Q: The target is the probable molybdenum cofactor guanylyltransferase from Exiguobacterium: MIGIVLAGGRSRRFGSPKWQARYQGASFEERARQTLVSTTTAQWSVVPAGMVTDDYQLEDTFEWRGMGPLAGIVTVMRQKPDDWYAVCACDTPLLPSEVYERLALERDGRPVVAVADDRLHPLIALYPRSMLPRFEDALRRGERAVMPHVAAATIVTFDERDWFKNVNTPSEYAAVLRKEVD

The starting antibody Fv, with its heavy (HC) and light (LC) chains each numbered sequentially, is: VH: EVQLVESGGGLVQPGRSLRLSCTASGFTFSDSYMSWVRQAPGKGLEWVAEIAIESSDYHTEYAESVKGRFTISRDDSKSIVYLQMNSLRTEDTALYYCTRFIDEEKLDEYGEEEGDSVWGKGTTVTVSS VL: DIQMTQSPSSVSASVGDRVTITCRASQSISYELNWYQQKPGKAPKLLIYAARTLQSGVPSRFSGSGSGTDFTLTISSLQPEDFASYFCQQDYSKTLTFGGGTKVEME

Folding the sequences together gives this model.
């Protein structure tokens, strides 16, 4: 299984690129890659165009550049063939590798998606390569959303709400940093 | 159907106060940042204020032209955003739009109902003697 | 605040013309620029976000380009319904700003 880190997100509410923010001595992008290590044989980061600095980083294919997380998933699927892909966004820096270990146990040919606090997380999920043609067709139609593709997904529910805490603002980041000190 | 409906506009004298309301429907209001944008007659668009969500402690931002005079607030139980306008000046005369700006992450993750740009029809505020 | 300088302030054009509108930011805003269309008596309508991504339902004759400080909206072949005002808007900073607008009028 190949790991995909989605580092291309932008948020004016954070004030700087989230994927470069640091927690416990590592960037959010580095932490997301580390979270995927126990269940994947390789981890690839999809970063914003023109920001590739390392061999494990990719940017979206030209034709779908800037078309969000679905384009990032397709980019890795096309360049790095495998049967399954583990997806992680950078905005959940507290997410432990145990989440992906539990998701991997439930693979049955359908996407496997994490649910926490009654919220479905399509970017904390496993996708089979068999979905690649469907994703490409959606992108060709300009349909960028990921949620429609998980309607029939296998669900894994987590009670550990704090693991799934999103960091999208300086206030949320400060809250995470306070826990680090304490 | 996603909708934003403004109310509370009217004619007021300089130095007086007015409160605008915006009722939202068709989306998860408590998860959405909300904004006010105004347009003076025959002029361009000016962003006025924005309010965050509970997880961000309802943080607010203001345009410099209204800071200290205007207060944005929200009631998530009623799906309403407010703009309290104090010490009104003739320069505040405008059509006031309630808006949810595009949220690219929500658009890409959840689709148009949650992430797309939404504007109301506006409510007119006239400040004159 | 980030100043957004939009030009021209108005343009007279005929149906079928190519129309180009430019927007300059006072500092780099990466790709975080949106374009709106506003018809008289109506609320603004988002056309393009992230500098070049067409909003759903927007005709392909509209296109956006640029990054950093210089951005362009192009209408490749003007249609009767395209006579309107157009505004750029940065969403890079916490304080949002709009360009001054461009009125596209029938010649």
């Amino acid at each position: 299984m190949i790991g995909i880190v989605l580092a291309g997100g932008r948020s004016r509410r954070f004030g700087s690129p989230k994927w470069q923010a640091r927690y416990q001595g590592a960037s959010f992008e580095e932490r997301a890659r580390q979270t995927l290590v126990s269940t994947t044989t390789a981890q690839w980061s999809v970063v914003p165009a023109g920001m590739v600095t390392d061999d494990y980083q990719l940017e979206d294919t030209f034709e779908w550049r800037g078309m969000g997380p679905l384009a990032g998933i397709v980019t890795v699927m096309r360049q790095k063939p495998d049967d399954w892909y583990a997806v992680c966004a950078c905005d959940t820096p507290l997410l432990p590798s145990e989440v992906y270990e539990r998701l991997a146990l439930e693979r049955d040919g359908r996407p496997v998606v994490a649910v926490a606090d009654d919220r479905l997380h399509p970017l904390i999920a496993l996708y089979p390569r068999s979905m690649l043609p469907r994703f490409e067709d959606a992108l060709r139609r300009g349909e960028r959303a990921v949620m429609p593709h998980v309607a029939a997904a296998t669900i894994v529910t987590f009670d550990e709400r704090d693991w799934f805490k999103n960091v999208n603002t300086p206030s949320e980041y400060a809250a995470v940093l306070r826990k680090e000190v304490d | 159907e996603v909708q934003l409906v403004e109310s509370g506009g009217g004619l007021v004298q300089p130095g007086r106060s007015l409160r605008l309301s915006c009722t939202a429907s068709g989306f998860t209001f408590s998860d959405s940042y909300m904004s006010w944008v105004r347009q003076a007659p025959g002029k361009g668009l000016e962003w006025v204020a924005e309010i965050a969500i509970e997880s961000s402690d309802y943080h607010t931002e203001y345009a410099e032209s209204v800071k200290g005079r205007f207060t944005i607030s929200r009631d998530d139980s009623k799906s309403i955003v407010y703009l309290q306008m104090n010490s009104l000046r003739t320069e505040d005369t405008a059509l006031y739009y309630c808006t949810r700006f595009i949220d690219e992450e929500k658009l890409d993750e959840y689709g148009e109902e949650e992430g797309d740009s939404v504007w109301g029809k506006g409510t007119t505020v006239t400040v004159s003697s | 605040d980030i100043q957004m300088t939009q030009s021209p302030s108005s343009v007279s054009a005929s149906v079928g013309d190519r129309v180009t509108i430019t927007c300059r930011a006072s500092q780099s805003i990466s790709y975080e620029l949106n374009w709106y269309q506003q018809k008289p008596g109506k609320a603004p309508k988002l056309l393009i976000y992230a500098a070049r991504t067409l909003q759903s339902g927007v005709p392909s004759r509209f296109s956006g380009s640029g990054s950093g400080t210089d951005f362009t909206l192009t209408i490749s072949s003007l249609q009767p319904e395209d006579f309107a005002s157009y505004f750029c808007q940065q969403d890079y900073s916490k304080t949002l700003t709009f360009g001054g607008g461009t009125k596209v009028e029938m010649e």

A: All structures and binding effects here are model predictions, not experimental measurements.

Q: Round one changes HC Ser55 to Arg and HC Asp108 to Pro. The serine hydrogen-bonds to target Glu172, while the aspartate rests on target Pro69, salt-bridges Arg144 and pairs backbones with Val146. What happens?

A: Predicted binding is much weaker, and the model cannot place the antibody reliably. Proline has neither a charge nor a backbone NH, so it may undo the aspartate's bonds, but either edit could be responsible.

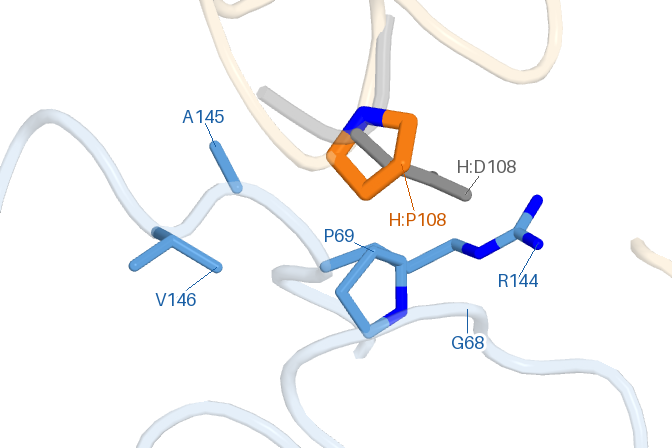
HC Asp108 to Pro, with the old side chain gray, the new one orange, and target residues including Pro69, Arg144 and Val146 blue. Here and below, any dashes link polar atoms that lie close in one sampled model; some don't hold up in repeat predictions, and the text doesn't count them.

Q: What about HC Glu50 to Asp with HC Phe101 to Trp? Glu50 forms a salt bridge with target Arg12, and Phe101 has no consistent contact.

A: The design is far less likely to bind, by the model, and its position is uncertain. The shorter acid may fall short of Arg12, or the larger ring may disturb its own loop.

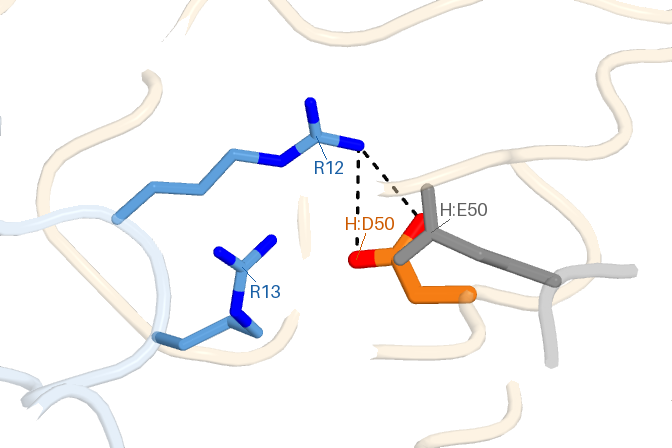
HC Glu50 to Asp beside target Arg12 and Arg13.

Q: Round three takes HC Ser55 to Val, at the target Glu172 contact, and LC Asp91 to Tyr, where the aspartate grazes target Arg12.

A: The modelled interaction gets weaker. No dependable structure emerges, so the contacts cannot say why.

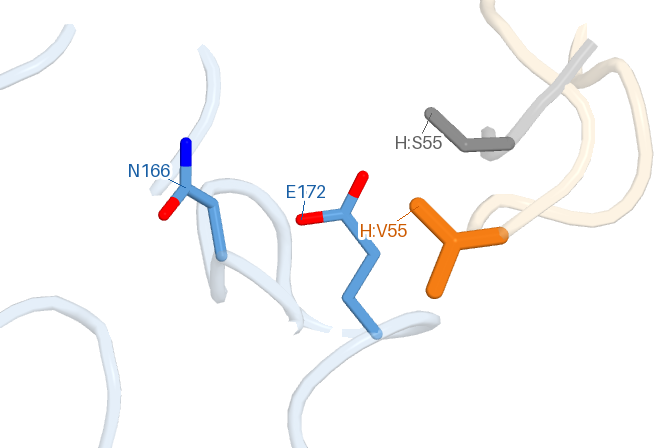
HC Ser55 to Val near target Asn166 and Glu172.

Q: And LC Ser93 to Thr alone? That serine just brushes target Arg12.

A: Predicted binding is about the same. Threonine brushes Arg12 too, suggesting that the extra methyl group finds little to do. The starting sequence remains the working design.

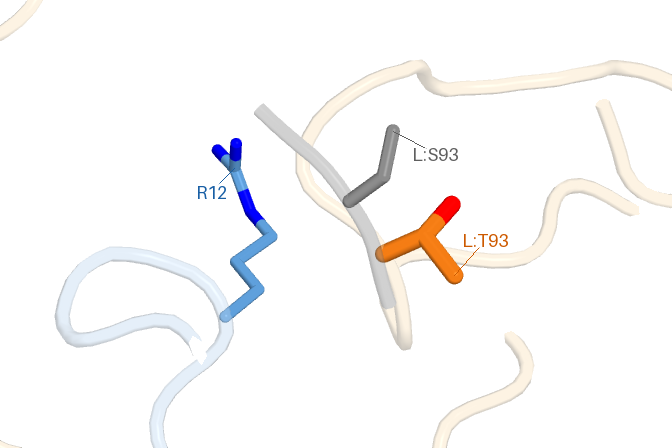
LC Ser93 to Thr next to target Arg12.

Q: Round five pairs HC Ser55 to Val, again at target Glu172, with LC Ala50 to Glu. The alanine lightly touches target Arg10.

A: This pair is predicted to bind worse, with no trustworthy placement. Valine is common to this round and round three, which makes it a suspect, though it is not tested alone.

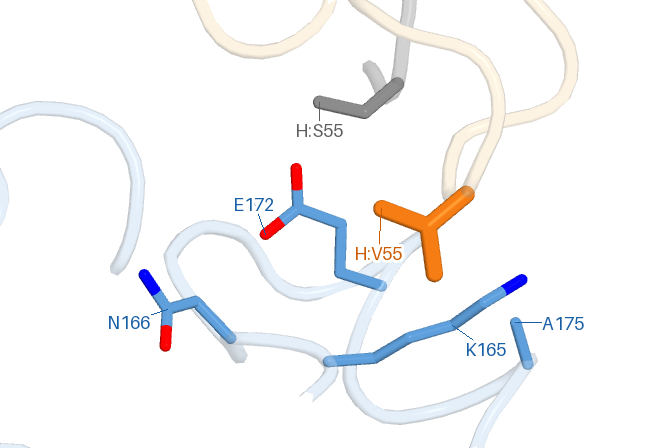
HC Ser55 to Val among target Lys165, Asn166, Glu172 and Ala175.

Q: Next come HC Ser55 to Lys, replacing the hydroxyl bonded to target Glu172, and LC Tyr31 to Trp, where the tyrosine has no lasting contact.

A: Predicted binding is weaker. Lysine lies against Glu172 without forming a salt bridge, and tryptophan finds no partner. HC Glu104 gains contact with target Arg10 and LC Asp91 with target Arg12, but HC Asp57 loses its hydrogen bond to target Ser171. An opposite charge nearby apparently does not guarantee an ion pair.

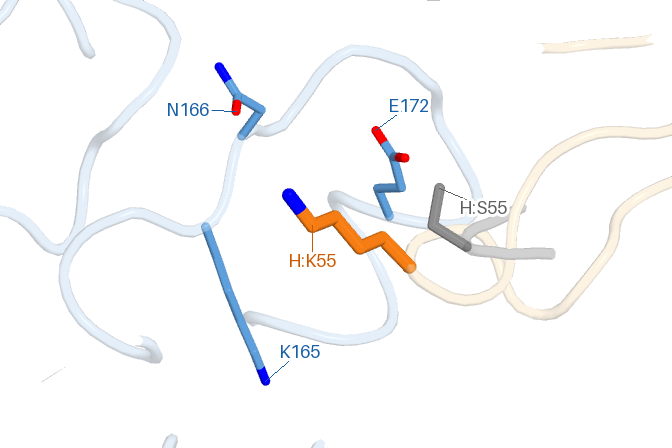
HC Ser55 to Lys with target Lys165, Asn166 and Glu172.

Q: Round seven is HC Asp108 to Glu, at the residue that meets target Pro69, Arg144 and Val146. How does it fare?

A: The modelled interaction gets stronger, and this becomes the working design. Glutamate keeps those contacts and also lies against target Gly68. Nearby, HC Tyr110 gains a hydrogen bond to the backbone of target Leu120 and packs against Pro122. The extra methylene probably lets the loop settle more snugly while preserving the salt bridge.

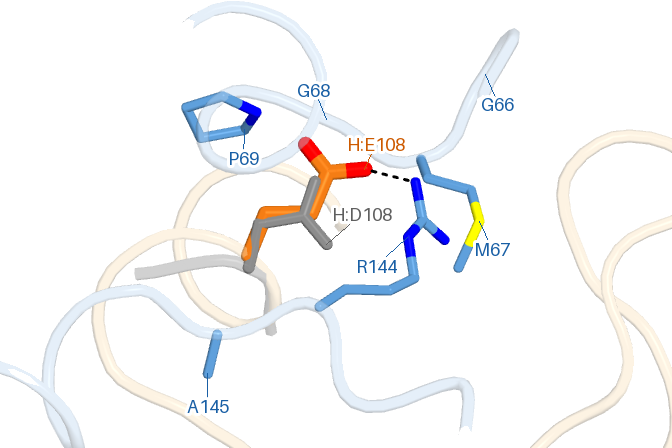
HC Asp108 to Glu alongside target Gly68, Pro69 and Arg144.

Q: From there, what of HC Asp57 to Gly and HC Ile102 to Pro? Asp57 hydrogen-bonds to target Ser171, while Ile102 makes no regular contact.

A: There is little change in predicted binding, and neither edit is kept. Neither new residue engages the target, though LC Thr53 gains a hydrogen bond and packing with target Arg144. The Ser171 bond may be dispensable, or its loss may be offset.

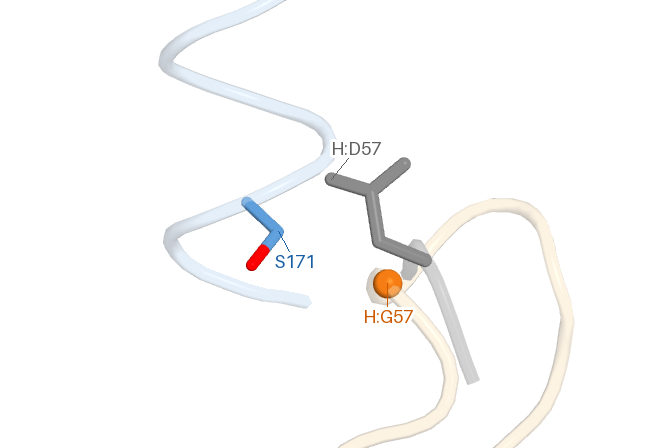
HC Asp57 to Gly near target Ser171.

Q: Round nine changes HC Glu104 to Thr and LC Arg52 to Asn. Glu104 salt-bridges target Arg144, and Arg52 skims target Arg65.

A: The result is predicted to bind better, so both edits join the working design. Neither new residue holds a steady contact, while HC Ser56 gains a hydrogen bond to target Glu172. Removing a positive charge near Arg65 may ease repulsion, and HC Glu108 may suffice for Arg144, but the credit cannot be divided.

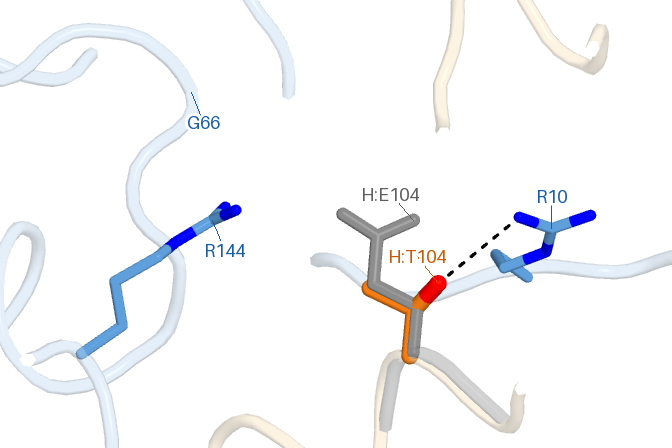
HC Glu104 to Thr with target Arg10, Gly66 and Arg144.

Q: How about HC Tyr110 to Val? The tyrosine lies against target Pro122 and Met147 and bonds to the Leu120 backbone.

A: Predicted binding weakens. Valine only grazes target Met147 and Pro148. It seems too short to cover this nonpolar patch, and it has no hydroxyl to offer the backbone.

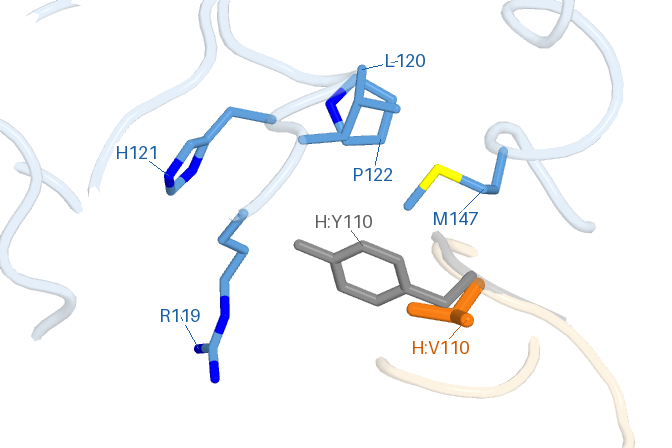
HC Tyr110 to Val beside target Leu120, Pro122 and Met147.

Q: Round eleven takes HC Asp31 to Lys and HC Ile53 to Arg. Asp31 pairs with target Arg119, and Ile53 just reaches target Glu172.

A: By the model, this version is less likely to bind. Arg53 forms a salt bridge with Glu172 but sits near target Arg13, and Lys31 faces the like charge of Arg119. HC Ser56 also loses its bond to Glu172. Repulsion plausibly outweighs the new bridge.

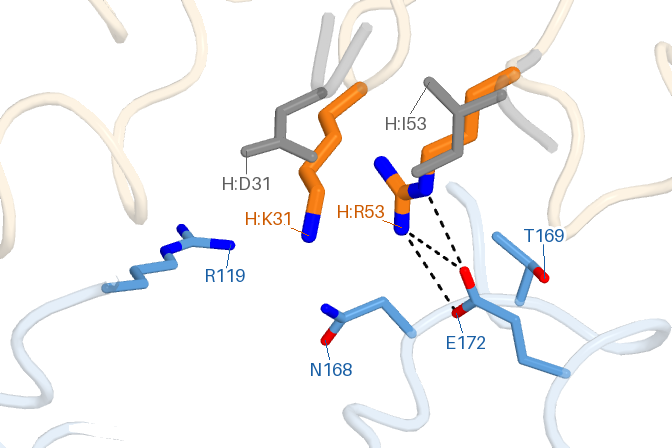
HC Ile53 to Arg and HC Asp31 to Lys, with target Arg119, Thr169 and Glu172.

Q: Then HC Glu50 to Lys with LC Ser93 to Asn? Both old residues meet target Arg12, the glutamate by a salt bridge and the serine only faintly.

A: The modelled interaction gets weaker. Neither replacement holds on to the target. LC Glu32 picks up Arg12, but LC Leu96 loses its packing there. Reversing the charge may push that arginine out of its place, although the asparagine could contribute.

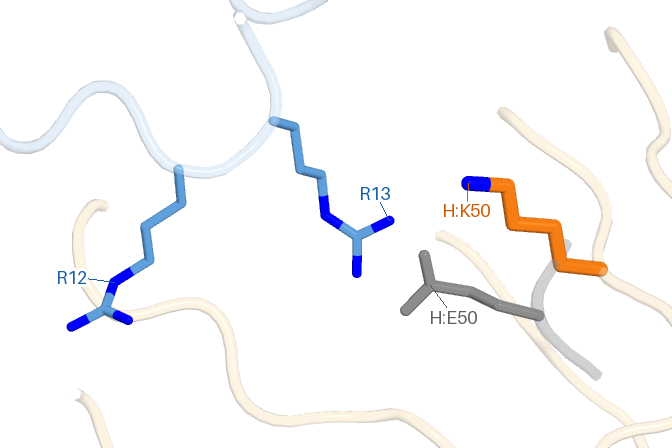
HC Glu50 to Lys near target Arg12 and Arg13.

Q: Round thirteen tries HC Leu107 to Tyr and LC Asp91 to Arg. The old residues have glancing contacts with target Ala145 and Arg12, respectively.

A: Predicted binding is far weaker. Tyrosine packs broadly and hydrogen-bonds to the backbones of target Met67, Leu70 and Arg144, but the new arginine sits close to target Arg12 and Arg13. The antibody shifts, losing the HC Asp31 bridge to target Arg119 and the HC Ser56 bond to target Thr169. Repulsion, added bulk or both may drive the move, so rich local contacts can mislead.

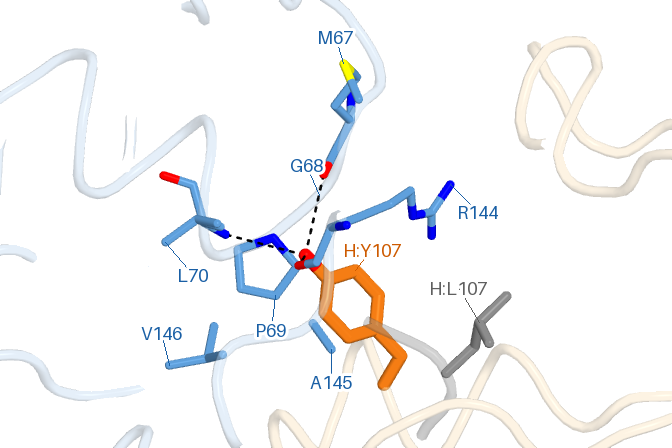
HC Leu107 to Tyr among target Met67, Pro69, Leu70, Arg144 and Ala145.

Q: What follows from HC Ser55 to Asn and HC Glu105 to Asp? Ser55 bonds to target Glu172, while Glu105 bridges to target Lys18 but lies near the target's own Asp91.

A: Predicted binding holds about level, and the working design stays. Asparagine rests on Glu172 without the hydrogen bond. Aspartate leaves both Lys18 and the like charge, instead touching target Gly9 and Arg10 and bonding to the latter's backbone. Gains and losses may cancel.

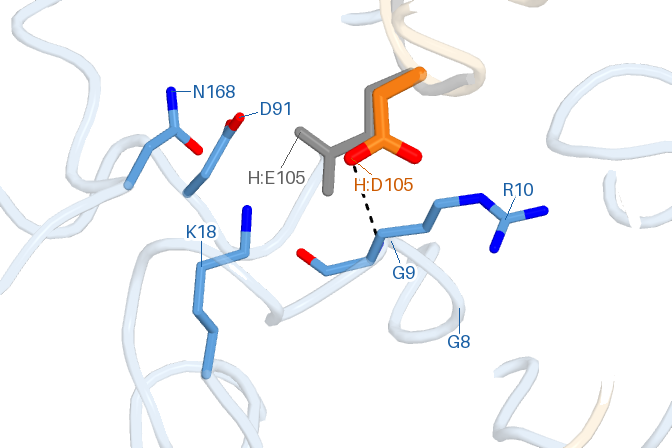
HC Glu105 to Asp with target Gly9, Arg10, Lys18 and Asp91.

Q: Round fifteen is HC Tyr33 to Met, where the ring lies against target Arg13.

A: It is predicted to bind worse. Methionine scarcely reaches target Arg13 and Thr169. Despite some new contacts elsewhere, HC Ser55 and Ser56 lose their bonds to target Glu172 and Thr169. A flat ring probably supports the arginine better than a flexible chain does.

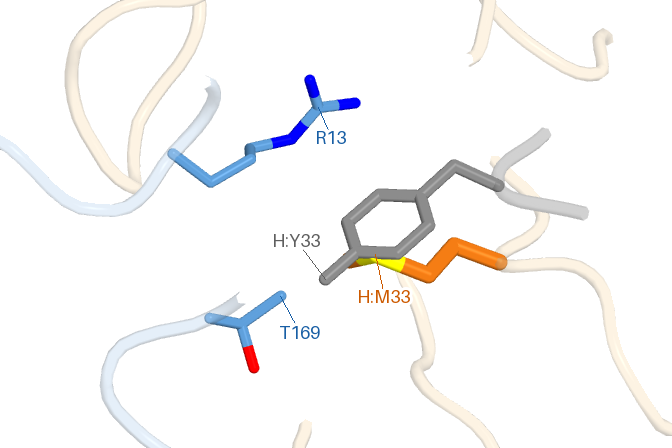
HC Tyr33 to Met beside target Arg13 and Thr169.

Q: And LC Ser30 to Arg with LC Ala50 to Ser? Neither old residue has a persistent contact in the working design.

A: Predicted binding is stronger, and both edits are carried forward. Ser50 hydrogen-bonds to target Arg10, while Arg30 only brushes target Gly8 and Pro48. HC Glu105 also settles against Arg10, though HC Ser56 loses its bond to target Glu172. A better hold on Arg10 is a plausible reason, but neither edit is isolated.

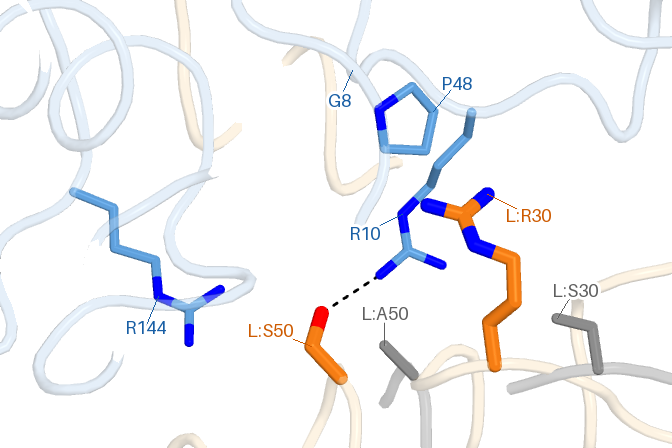
LC Ala50 to Ser and LC Ser30 to Arg, with target Gly8, Arg10, Pro48 and Arg144.

Q: Round seventeen changes HC Ser55 to Tyr and LC Thr95 to Ile. The serine still bonds to target Glu172, and the threonine has no steady partner.

A: The modelled interaction is essentially unchanged, so neither is adopted. Tyrosine rests on Glu172 and bonds to the backbone of target Asn166, while isoleucine stays unengaged. HC Ser56 trades target Thr169 for Glu172, and HC Asp57 releases target Ser171. This looks like an even exchange.

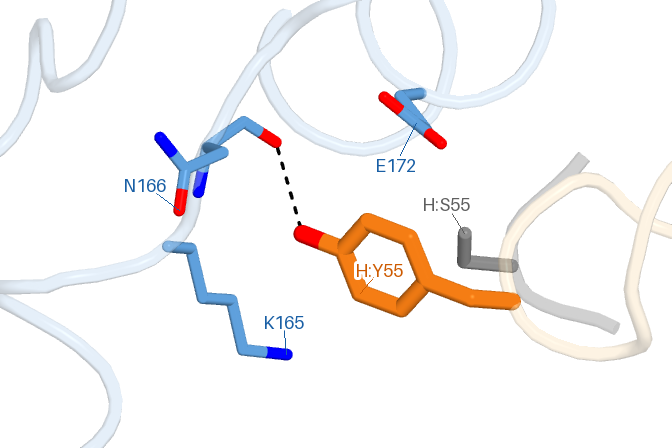
HC Ser55 to Tyr near target Lys165, Asn166 and Glu172.

Q: Which design comes out best overall?

A: The one carrying HC Glu104 to Thr, HC Asp108 to Glu, LC Ser30 to Arg, LC Ala50 to Ser and LC Arg52 to Asn. It is predicted to bind far better than the start, with moderate confidence in its interface: VH: EVQLVESGGGLVQPGRSLRLSCTASGFTFSDSYMSWVRQAPGKGLEWVAEIAIESSDYHTEYAESVKGRFTISRDDSKSIVYLQMNSLRTEDTALYYCTRFIDTEKLEEYGEEEGDSVWGKGTTVTVSS VL: DIQMTQSPSSVSASVGDRVTITCRASQSIRYELNWYQQKPGKAPKLLIYSANTLQSGVPSRFSGSGSGTDFTLTISSLQPEDFASYFCQQDYSKTLTFGGGTKVEME

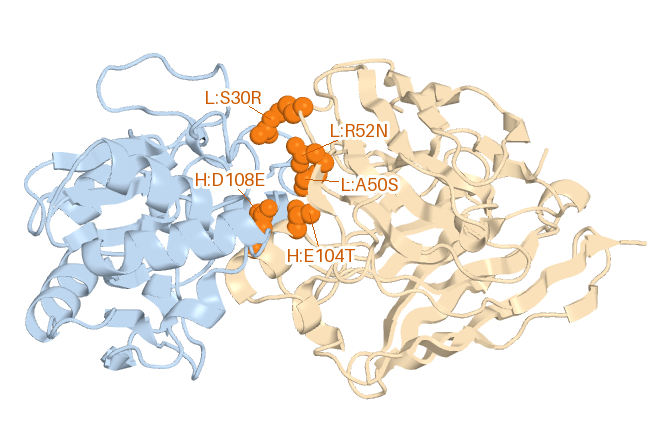
The whole final complex, with the target pale blue, the antibody pale orange and side chains that differ from the start as orange spheres.

Q: So what does this target want from a binder?

A: The predictions favor acids facing its many basic residues: HC Asp31 at target Arg119, HC Glu50 at Arg12, HC Asp103 at Arg13 and HC Glu105 at Lys18. The clearest single-edit gain is at HC 108, where glutamate suits the target's Gly68, Pro69 and Arg144 patch better than aspartate. HC Glu108 and Glu109 also pair backbones with target Val146 and Met147.

They favor aromatic rings at HC Tyr33, against target Arg13, and HC Tyr110, against target Pro122 and Met147. Target Arg10 appears to suit a polar cradle. In the final model it takes hydrogen bonds with HC Thr104 and LC Ser50, and salt bridges with LC Glu32 and Asp91. At HC 55, uncharged residues able to hydrogen-bond, namely serine, asparagine and tyrosine, look acceptable, whereas every design with valine, lysine or arginine there is predicted to bind worse.

The predictions argue against positive charges near target Arg12, Arg13 and Arg119, against shortening HC Glu50, and against proline at HC 108. Those warnings, like the pattern at HC 55, rest on paired edits, so they are less certain than the case for keeping HC Tyr33 and Tyr110.